# Mutations at a nanobody interface with ribosome-binding factor A

The target is ribosome-binding factor A from Geobacter metallireducens. Its site spans the end of a helix, the following loop and strand, and part of a helix near the C-terminus.

Target sequence: MYKRSDKVAEAIHELVSGLLVKGLKDPRIGFVTITGVKVSDDIRHATIYYTVMGSDEAKKSTLHGLNSSVGFIRKEVSKELRLRFAPELIFKYDESIEYGNRIDQLLKEIGSEEGGND

Starting nanobody (VHH): EVQLVESGGGLVQPGGSLRLSCAASGFTFDDYALSWVRQAPGKGLEWVSYISGEPGNTNYADSVKGRFTISRDNSKNTLYLQMNSLRAEDTASYYCARQSRKYVGFDVWGQGTLVTVSS

Backbone model:
């Protein structure tokens, strides 16, 4: 199951996660976690899936900050991966995760078995 | 060994203030985002606040926004939580947690420090 695009996706995931954890200059970026990266077969496009801890306002603010930072992130990707041309980067909220499900797993303490099933 | 050790908890009256500290060792502190997470007696974990490594992006749960301030001193490998205008519902064990760089979640936890807000 080896593909160059999959290898690039894995590298982008690690690099972007590191940039976010260390911190970007845009203060609108809150507590964001990268959940996955998909890279096109021709390595011209990368979709970076993410989730955000907190309110809907934090989610909206983070999206604006991420979009404003795309140019910087793309340069870092190109530099670190030694790509001839950096792929276009699109940040997309990970809709496969219900509100707080993955974040709740981060925070979950065993002890609740009602309704929501945890 | 990677460690986070909280301190500064105690008994305080409503409206009072406390400052929590979290001493980090065994890793490059400023490469990691950190959070405060709390657990009230008999309840689940509640995320409180987050700070990135540098330049220090911050975020807060709505329940503490305006009252709590997260900060860090990377030269001392220490994370802080300044808690003002404390309320009874802030009573909890407060944990320092390091965000994973590889997967969703926290990969290092402290043992917690107890804050009791009571008359």

Structures and outcomes alike are computed, not measured, with each mutation judged by how a prediction model rates the interface. Numbering is sequential along each chain, not by an antibody scheme, and residues are the binder's unless assigned to the target. Each candidate is made from, and compared with, the best design so far, called the parent.

Initially, CDR1 and CDR2 hydrogen-bond to the backbone around target Val21 and Lys22. Trp47, Tyr50, Gln99 and Phe106 surround target Phe31.

## Ser52Thr + Glu54Asp

Computed binding goes down with Ser52Thr + Glu54Asp. In CDR2, Thr52 only grazes the target, as serine did. Asp54 rests against target Lys22 without glutamate's backbone hydrogen bond. The binder shifts, and Ala33 and Gly53 lose backbone bonds to target Val21 and Lys22, respectively, which may outweigh Asp30's new salt bridge to that lysine.

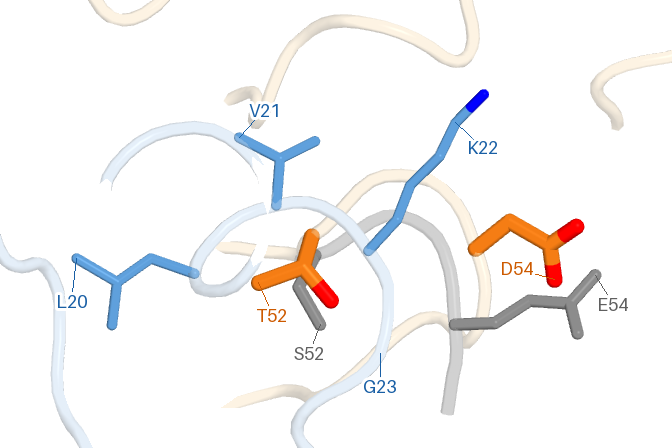
Ser52Thr + Glu54Asp near target Leu20 to Gly23, with old side chains gray, new ones orange and target residues blue. Here and below, any dashes link polar atoms that lie close in one sampled model; only those that persist from model to model count as bonds in the text.

## Asp30Gly + Asp31Glu

Asp30Gly + Asp31Glu is predicted to be harmless but offers no gain, so the parent stays. CDR1 position 30 remains marginal, while Glu31 gives up aspartate's salt bridge to target Lys22. That bridge appears dispensable, although new packing of Phe106 against target Ile103 could compensate.

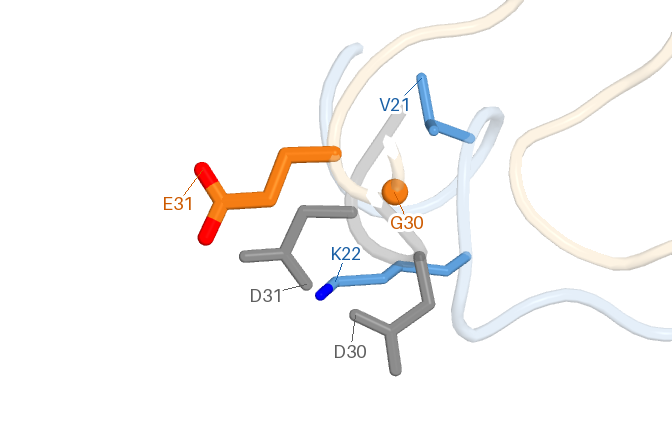
Asp30Gly + Asp31Glu beside target Val21 and Lys22.

## Asp30Gln + Arg101Ser

The modelled interaction gets weaker with Asp30Gln + Arg101Ser. Position 30 still only brushes target Lys22, and Asp31 loses its salt bridge there. In CDR3, Arg101 lay against target Val21, which serine scarcely reaches. Uncovering this hydrophobic side chain is a plausible cost.

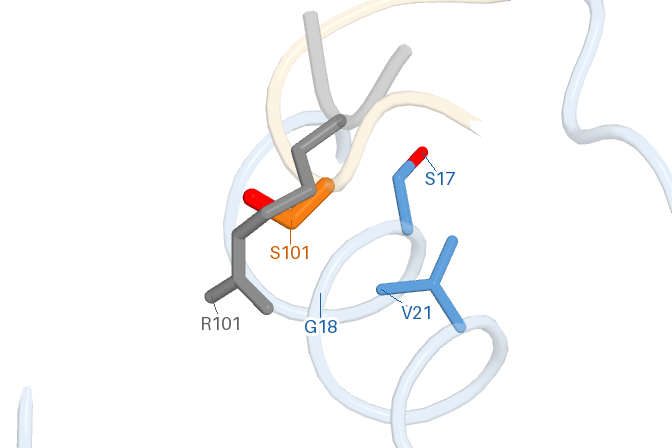
Arg101Ser beside target Ser17, Gly18 and Val21.

## Ser52Thr + Glu54Gln

Ser52Thr + Glu54Gln is predicted to destabilize the complex greatly. In the parent, Ser52 skims target Leu20 to Gly23, and Glu54 pairs its backbone with target Lys22. The candidate cannot be placed reliably, so its contacts are unknown. Branched threonine may fit this turn poorly.

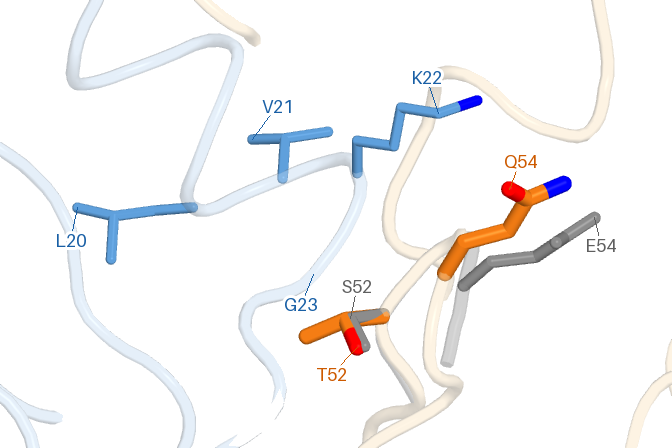
Ser52Thr + Glu54Gln laid onto the parent's pose near target Leu20 to Gly23.

## Pro55Val + Phe106Leu

With Pro55Val + Phe106Leu, computed binding is about unchanged, and the parent is kept. Unlike proline, Val55 engages the target, bonding to its Lys22 backbone and touching its Gly23 and Leu24. In CDR3, Leu106 largely loses phenylalanine's contact with target Phe31. The gain and loss may cancel.

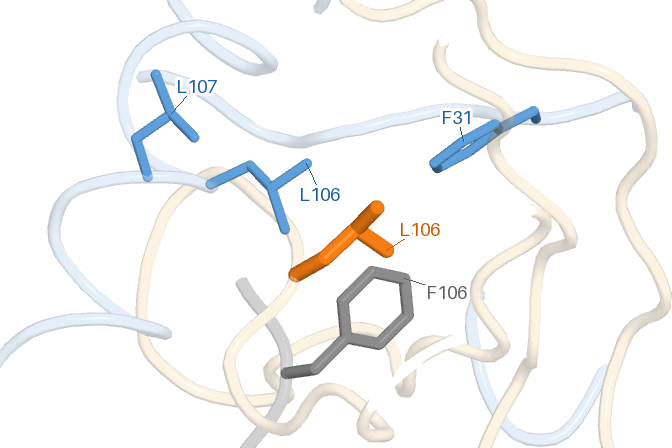
Phe106Leu beside target Phe31, Leu106 and Leu107.

## Asp31Tyr + Glu54Ile

Asp31Tyr + Glu54Ile is inferior by the score. Both original residues engage target Lys22, Asp31 by a salt bridge and Glu54 through its backbone. Removing two negative charges near a lysine could be unfavorable, but the modelled pose is too uncertain to confirm this.

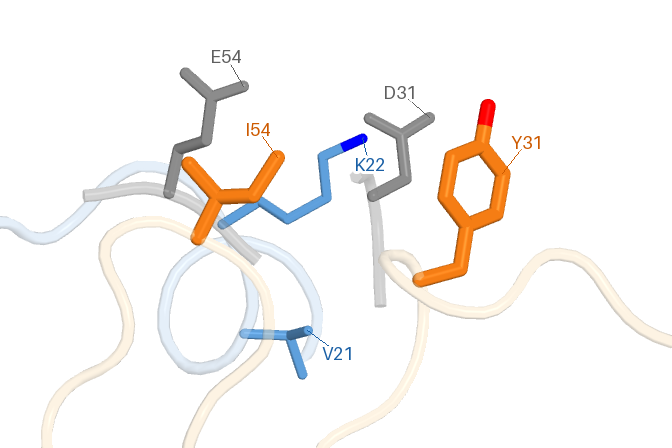
Asp31Tyr + Glu54Ile near target Val21 and Lys22.

## Tyr32Pro + Pro55Asp

Computed binding falls sharply with Tyr32Pro + Pro55Asp. Tyr32 only grazed target Val21, Pro55 had no consistent partner, and no dependable pose emerges, so contacts do not explain the result. Proline may distort CDR1 next to Ala33, which bonds to the target backbone.

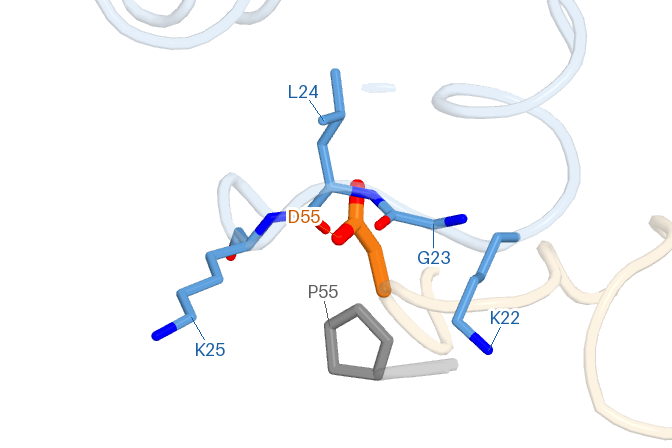
Pro55Asp superimposed on the parent's pose near target Lys22 to Lys25.

## Tyr103Lys + Phe106Met

Tyr103Lys + Phe106Met is predicted to be helpful, and this candidate becomes the parent. Neither residue at position 103 has a steady partner, and methionine retains the packing against target Phe31. Elsewhere, Asp30 gains a salt bridge to target Lys22, and Ser52 and Glu54 engage target Val21 as Ala33 releases it. Flexible methionine may let the binder settle differently, but neither mutation is isolated.

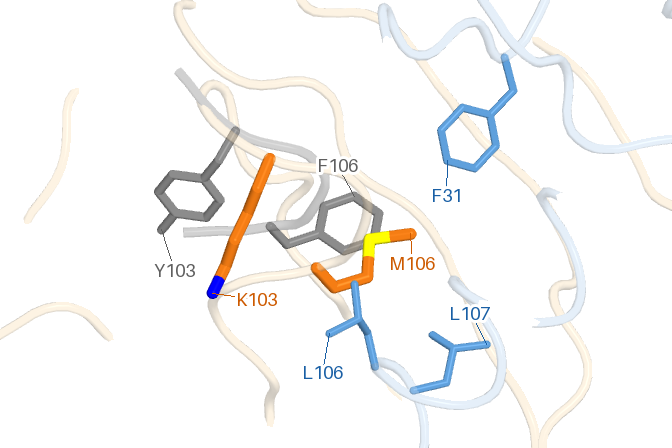
Tyr103Lys + Phe106Met with target Phe31, Leu106 and Leu107.

## Tyr50Val + Glu54Ile

The modelled interaction becomes much weaker with Tyr50Val + Glu54Ile. Tyr50 covered target Gly30 and Phe31, while Glu54 made backbone bonds to target Val21 and Gly23. The new arrangement is unresolved. Valine is probably too small to replace a ring lying across glycine's exposed backbone.

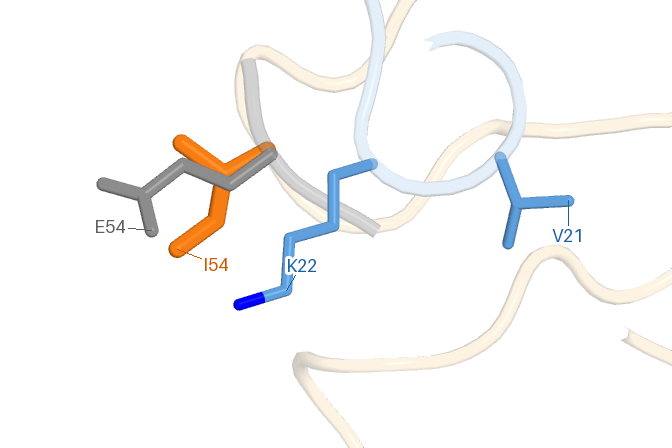
Glu54Ile beside target Val21 and Lys22.

## Ser35Arg + Gly53Glu

Ser35Arg + Gly53Glu is predicted to be very harmful. Ser35 sat at the edge of target Phe31, and Gly53 bonded to the backbone of target Val21. No trustworthy pose results. Long, charged side chains may crowd places where the two proteins approach closely.

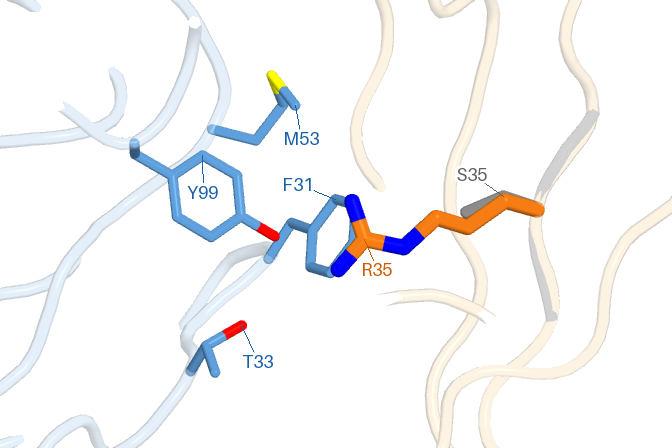
Ser35Arg laid onto the parent's pose near target Phe31, Thr33, Met53 and Tyr99.

## Tyr50Trp + Gly56Ser

Computed binding goes up with Tyr50Trp + Gly56Ser, and both are carried forward. Tryptophan covers target Gly30 and Phe31 as tyrosine did, with a broader ring. Ser56 hydrogen-bonds to the backbone of target Leu24, whereas glycine had no steady contact. Ala33 and Gly53 recover their lost backbone bonds, although Ser52 and Glu54 lose contacts with target Val21. Either mutation could contribute.

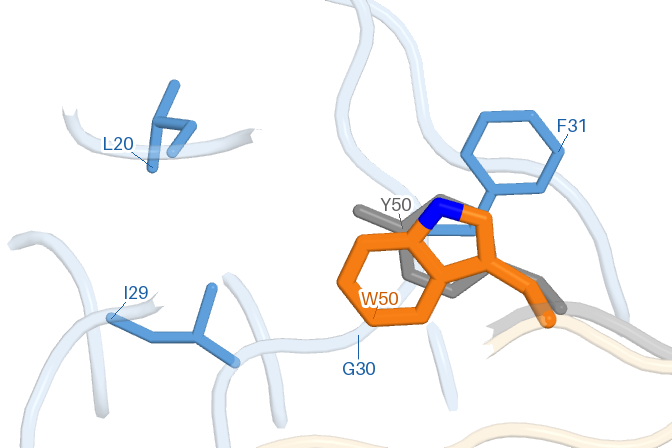
Tyr50Trp beside target Leu20, Ile29, Gly30 and Phe31.

## Ser35Asp + Ser52Thr

By the score, Ser35Asp + Ser52Thr is far inferior. Both serines touched the target only lightly, and their replacements cannot be located with confidence. Aspartate may bury a charge beside hydrophobic target Phe31, while threonine may again strain CDR2.

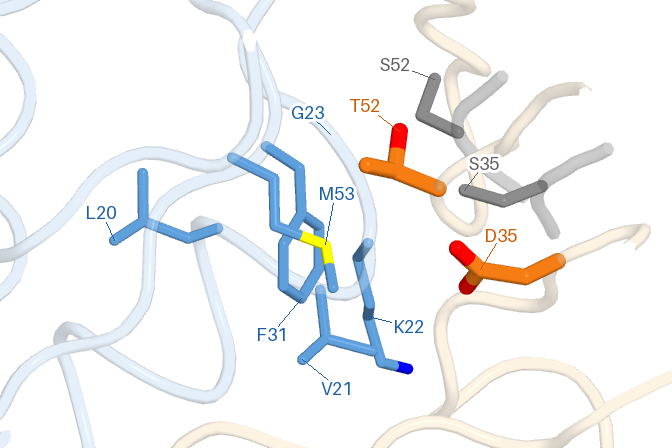
Ser35Asp + Ser52Thr with target Leu20 to Gly23, Phe31 and Met53.

## Asp31Glu + Lys103Arg

Asp31Glu + Lys103Arg leaves the modelled interaction essentially unchanged and is not adopted. In this parent, Lys103 forms a salt bridge with target Glu113, which arginine, also positive, preserves. Glu31 again forfeits the bridge to target Lys22 at little apparent cost.

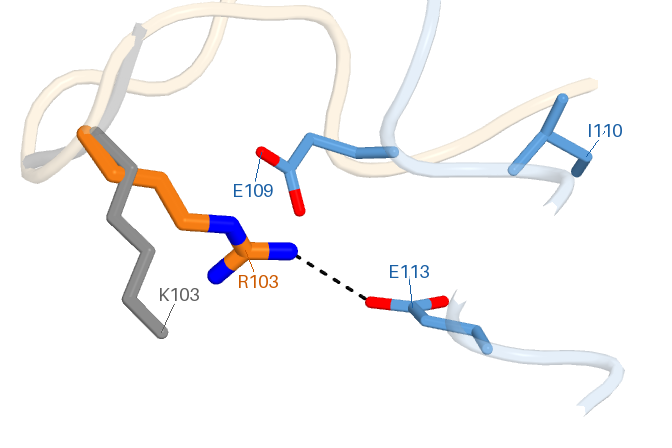
Lys103Arg near target Glu109, Ile110 and Glu113.

## Trp50Tyr + Met106Leu

Trp50Tyr + Met106Leu is predicted to destabilize the complex. Tyr50 keeps tryptophan's partners. Met106 touched target Phe31 and Leu107 and made a backbone bond to target Leu106; its replacement contacts only target Leu107 and Ile110. Gln99 also loses its bond to the backbone of target Val32. Poorer enclosure of target Phe31 is a likely contributor.

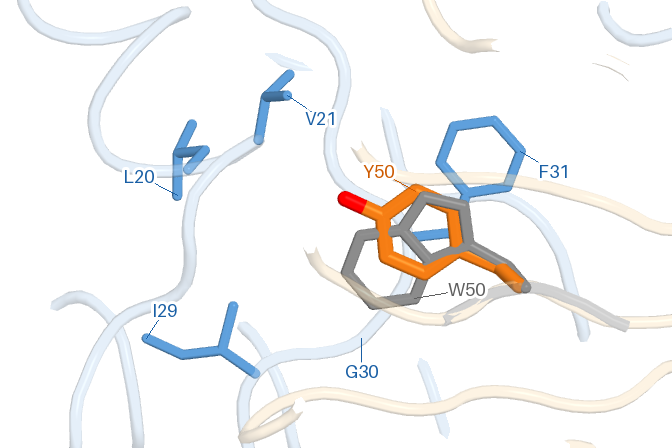
Trp50Tyr with target Leu20, Val21 and Ile29 to Phe31.

## Ser52Asn + Asn57Ser

The modelled interaction gets much stronger with Ser52Asn + Asn57Ser, giving a new parent. Asn52 packs against target Gly23, which serine only brushed. Asn57 bonded to the backbone of target Leu24, Asp26 and Ile29; Ser57 bonds to that of target Pro27 and Ile29 and rests on the proline. Asn59 gains a bond to the backbone of target Phe31. Together, the mutations may seat CDR2 more snugly along the target loop.

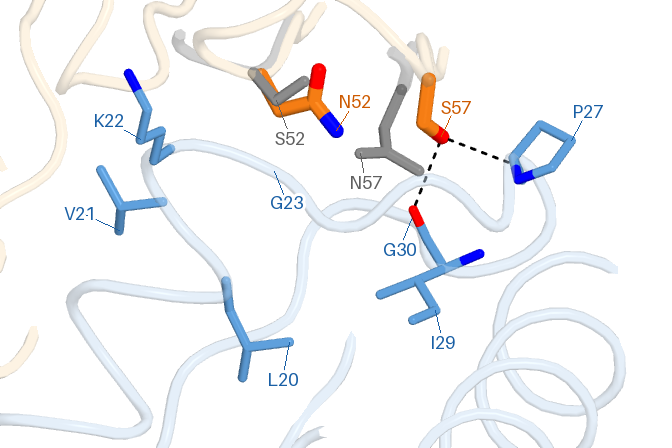
Ser52Asn + Asn57Ser with target Leu20 to Gly23, Pro27, Ile29 and Gly30.

## Ser35Trp + Trp50Ile

Ser35Trp + Trp50Ile sends computed binding down steeply. Trp35 reaches target Met53, Tyr99 and Ile103, while Ile50 touches target Phe31 and Met53 but leaves target Gly30. The binder moves, and Tyr32 and Ala33 lose contacts with target Val21. The new hydrophobic packing apparently cannot repay this displacement.

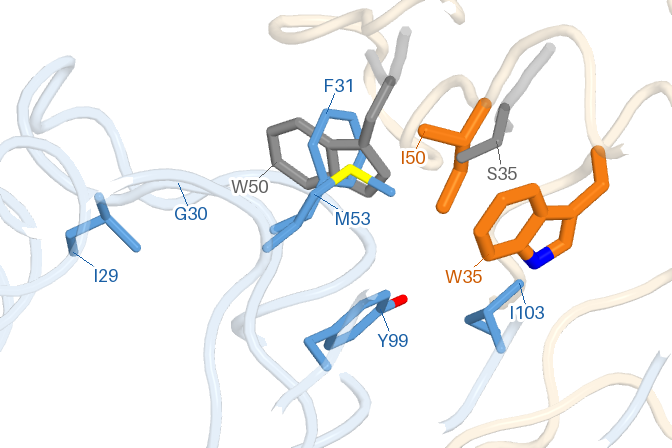
Ser35Trp + Trp50Ile with target Ile29 to Phe31, Met53, Tyr99 and Ile103.

## Gln99Arg + Arg101Tyr

Gln99Arg + Arg101Tyr is predicted to be severely harmful. Gln99 lay against target Val21 and Phe31 and bonded to the backbone of target Val32. Arg101 covered target Gly18 and Val21, bonding to the glycine's backbone. The candidate's placement is uncertain, but bulkier or stiffer replacements may be unable to combine packing and hydrogen bonding in this way.

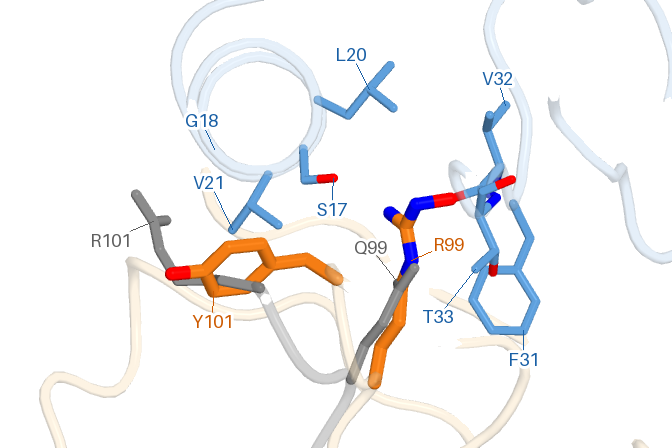
Gln99Arg + Arg101Tyr near target Gly18, Val21, Phe31 and Val32.

## Ser56Asp + Ser57Thr

With Ser56Asp + Ser57Thr, the modelled interaction weakens. Position 56 still lies against target Lys25, but its hydrogen bond moves from the backbone of target Leu24 to that of the lysine. Thr57 keeps serine's other contacts but loses the bond to target Pro27, and Asn52 no longer packs against target Gly23. The loop's fit seems sensitive to small changes.

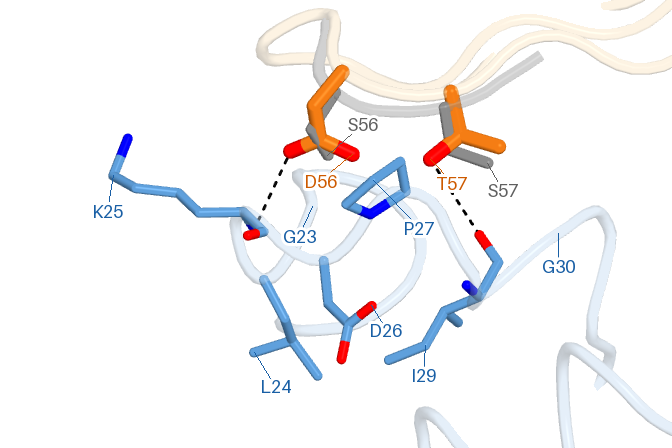
Ser56Asp + Ser57Thr along target Gly23 to Pro27, Ile29 and Gly30.

## Tyr50Trp + Ser52Asn + Gly56Ser + Asn57Ser + Tyr103Lys + Phe106Met

The best design carries these six mutations. It is far superior to the start by the score, and its interface is predicted with confidence.

Final sequence: EVQLVESGGGLVQPGGSLRLSCAASGFTFDDYALSWVRQAPGKGLEWVSWINGEPSSTNYADSVKGRFTISRDNSKNTLYLQMNSLRAEDTASYYCARQSRKKVGMDVWGQGTLVTVSS

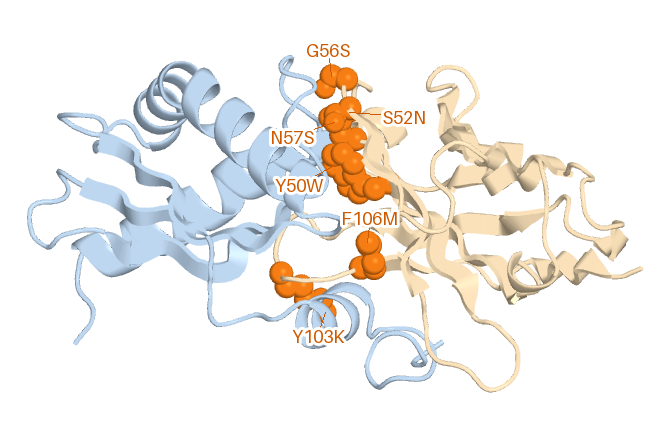
The final complex, with the target pale blue, the binder pale orange and side chains that differ from the start as orange spheres.

## What the predictions favor

The predictions favor enclosing target Phe31 with Trp47, a broad aromatic ring at position 50, glutamine at 99 and methionine at 106. Ala33, Gln99 and the long Arg101 side chain cover target Val21, while framework Val37, Leu45 and Trp109 offer a hydrophobic surface to target Leu107.

Along the target loop, they favor backbone hydrogen bonds and compact, neutral residues: Asn52, Gly53, Ser56, Ser57 and Asn59. The Asp31 salt bridge appears expendable, and position 103 accepts lysine or arginine.

Because mutations came in pairs, individual preferences remain inferences. The predictions argue against bulk or charge at position 35, aliphatic residues at 50, threonine at 52, and replacing Gly53, Glu54, Gln99 or Arg101.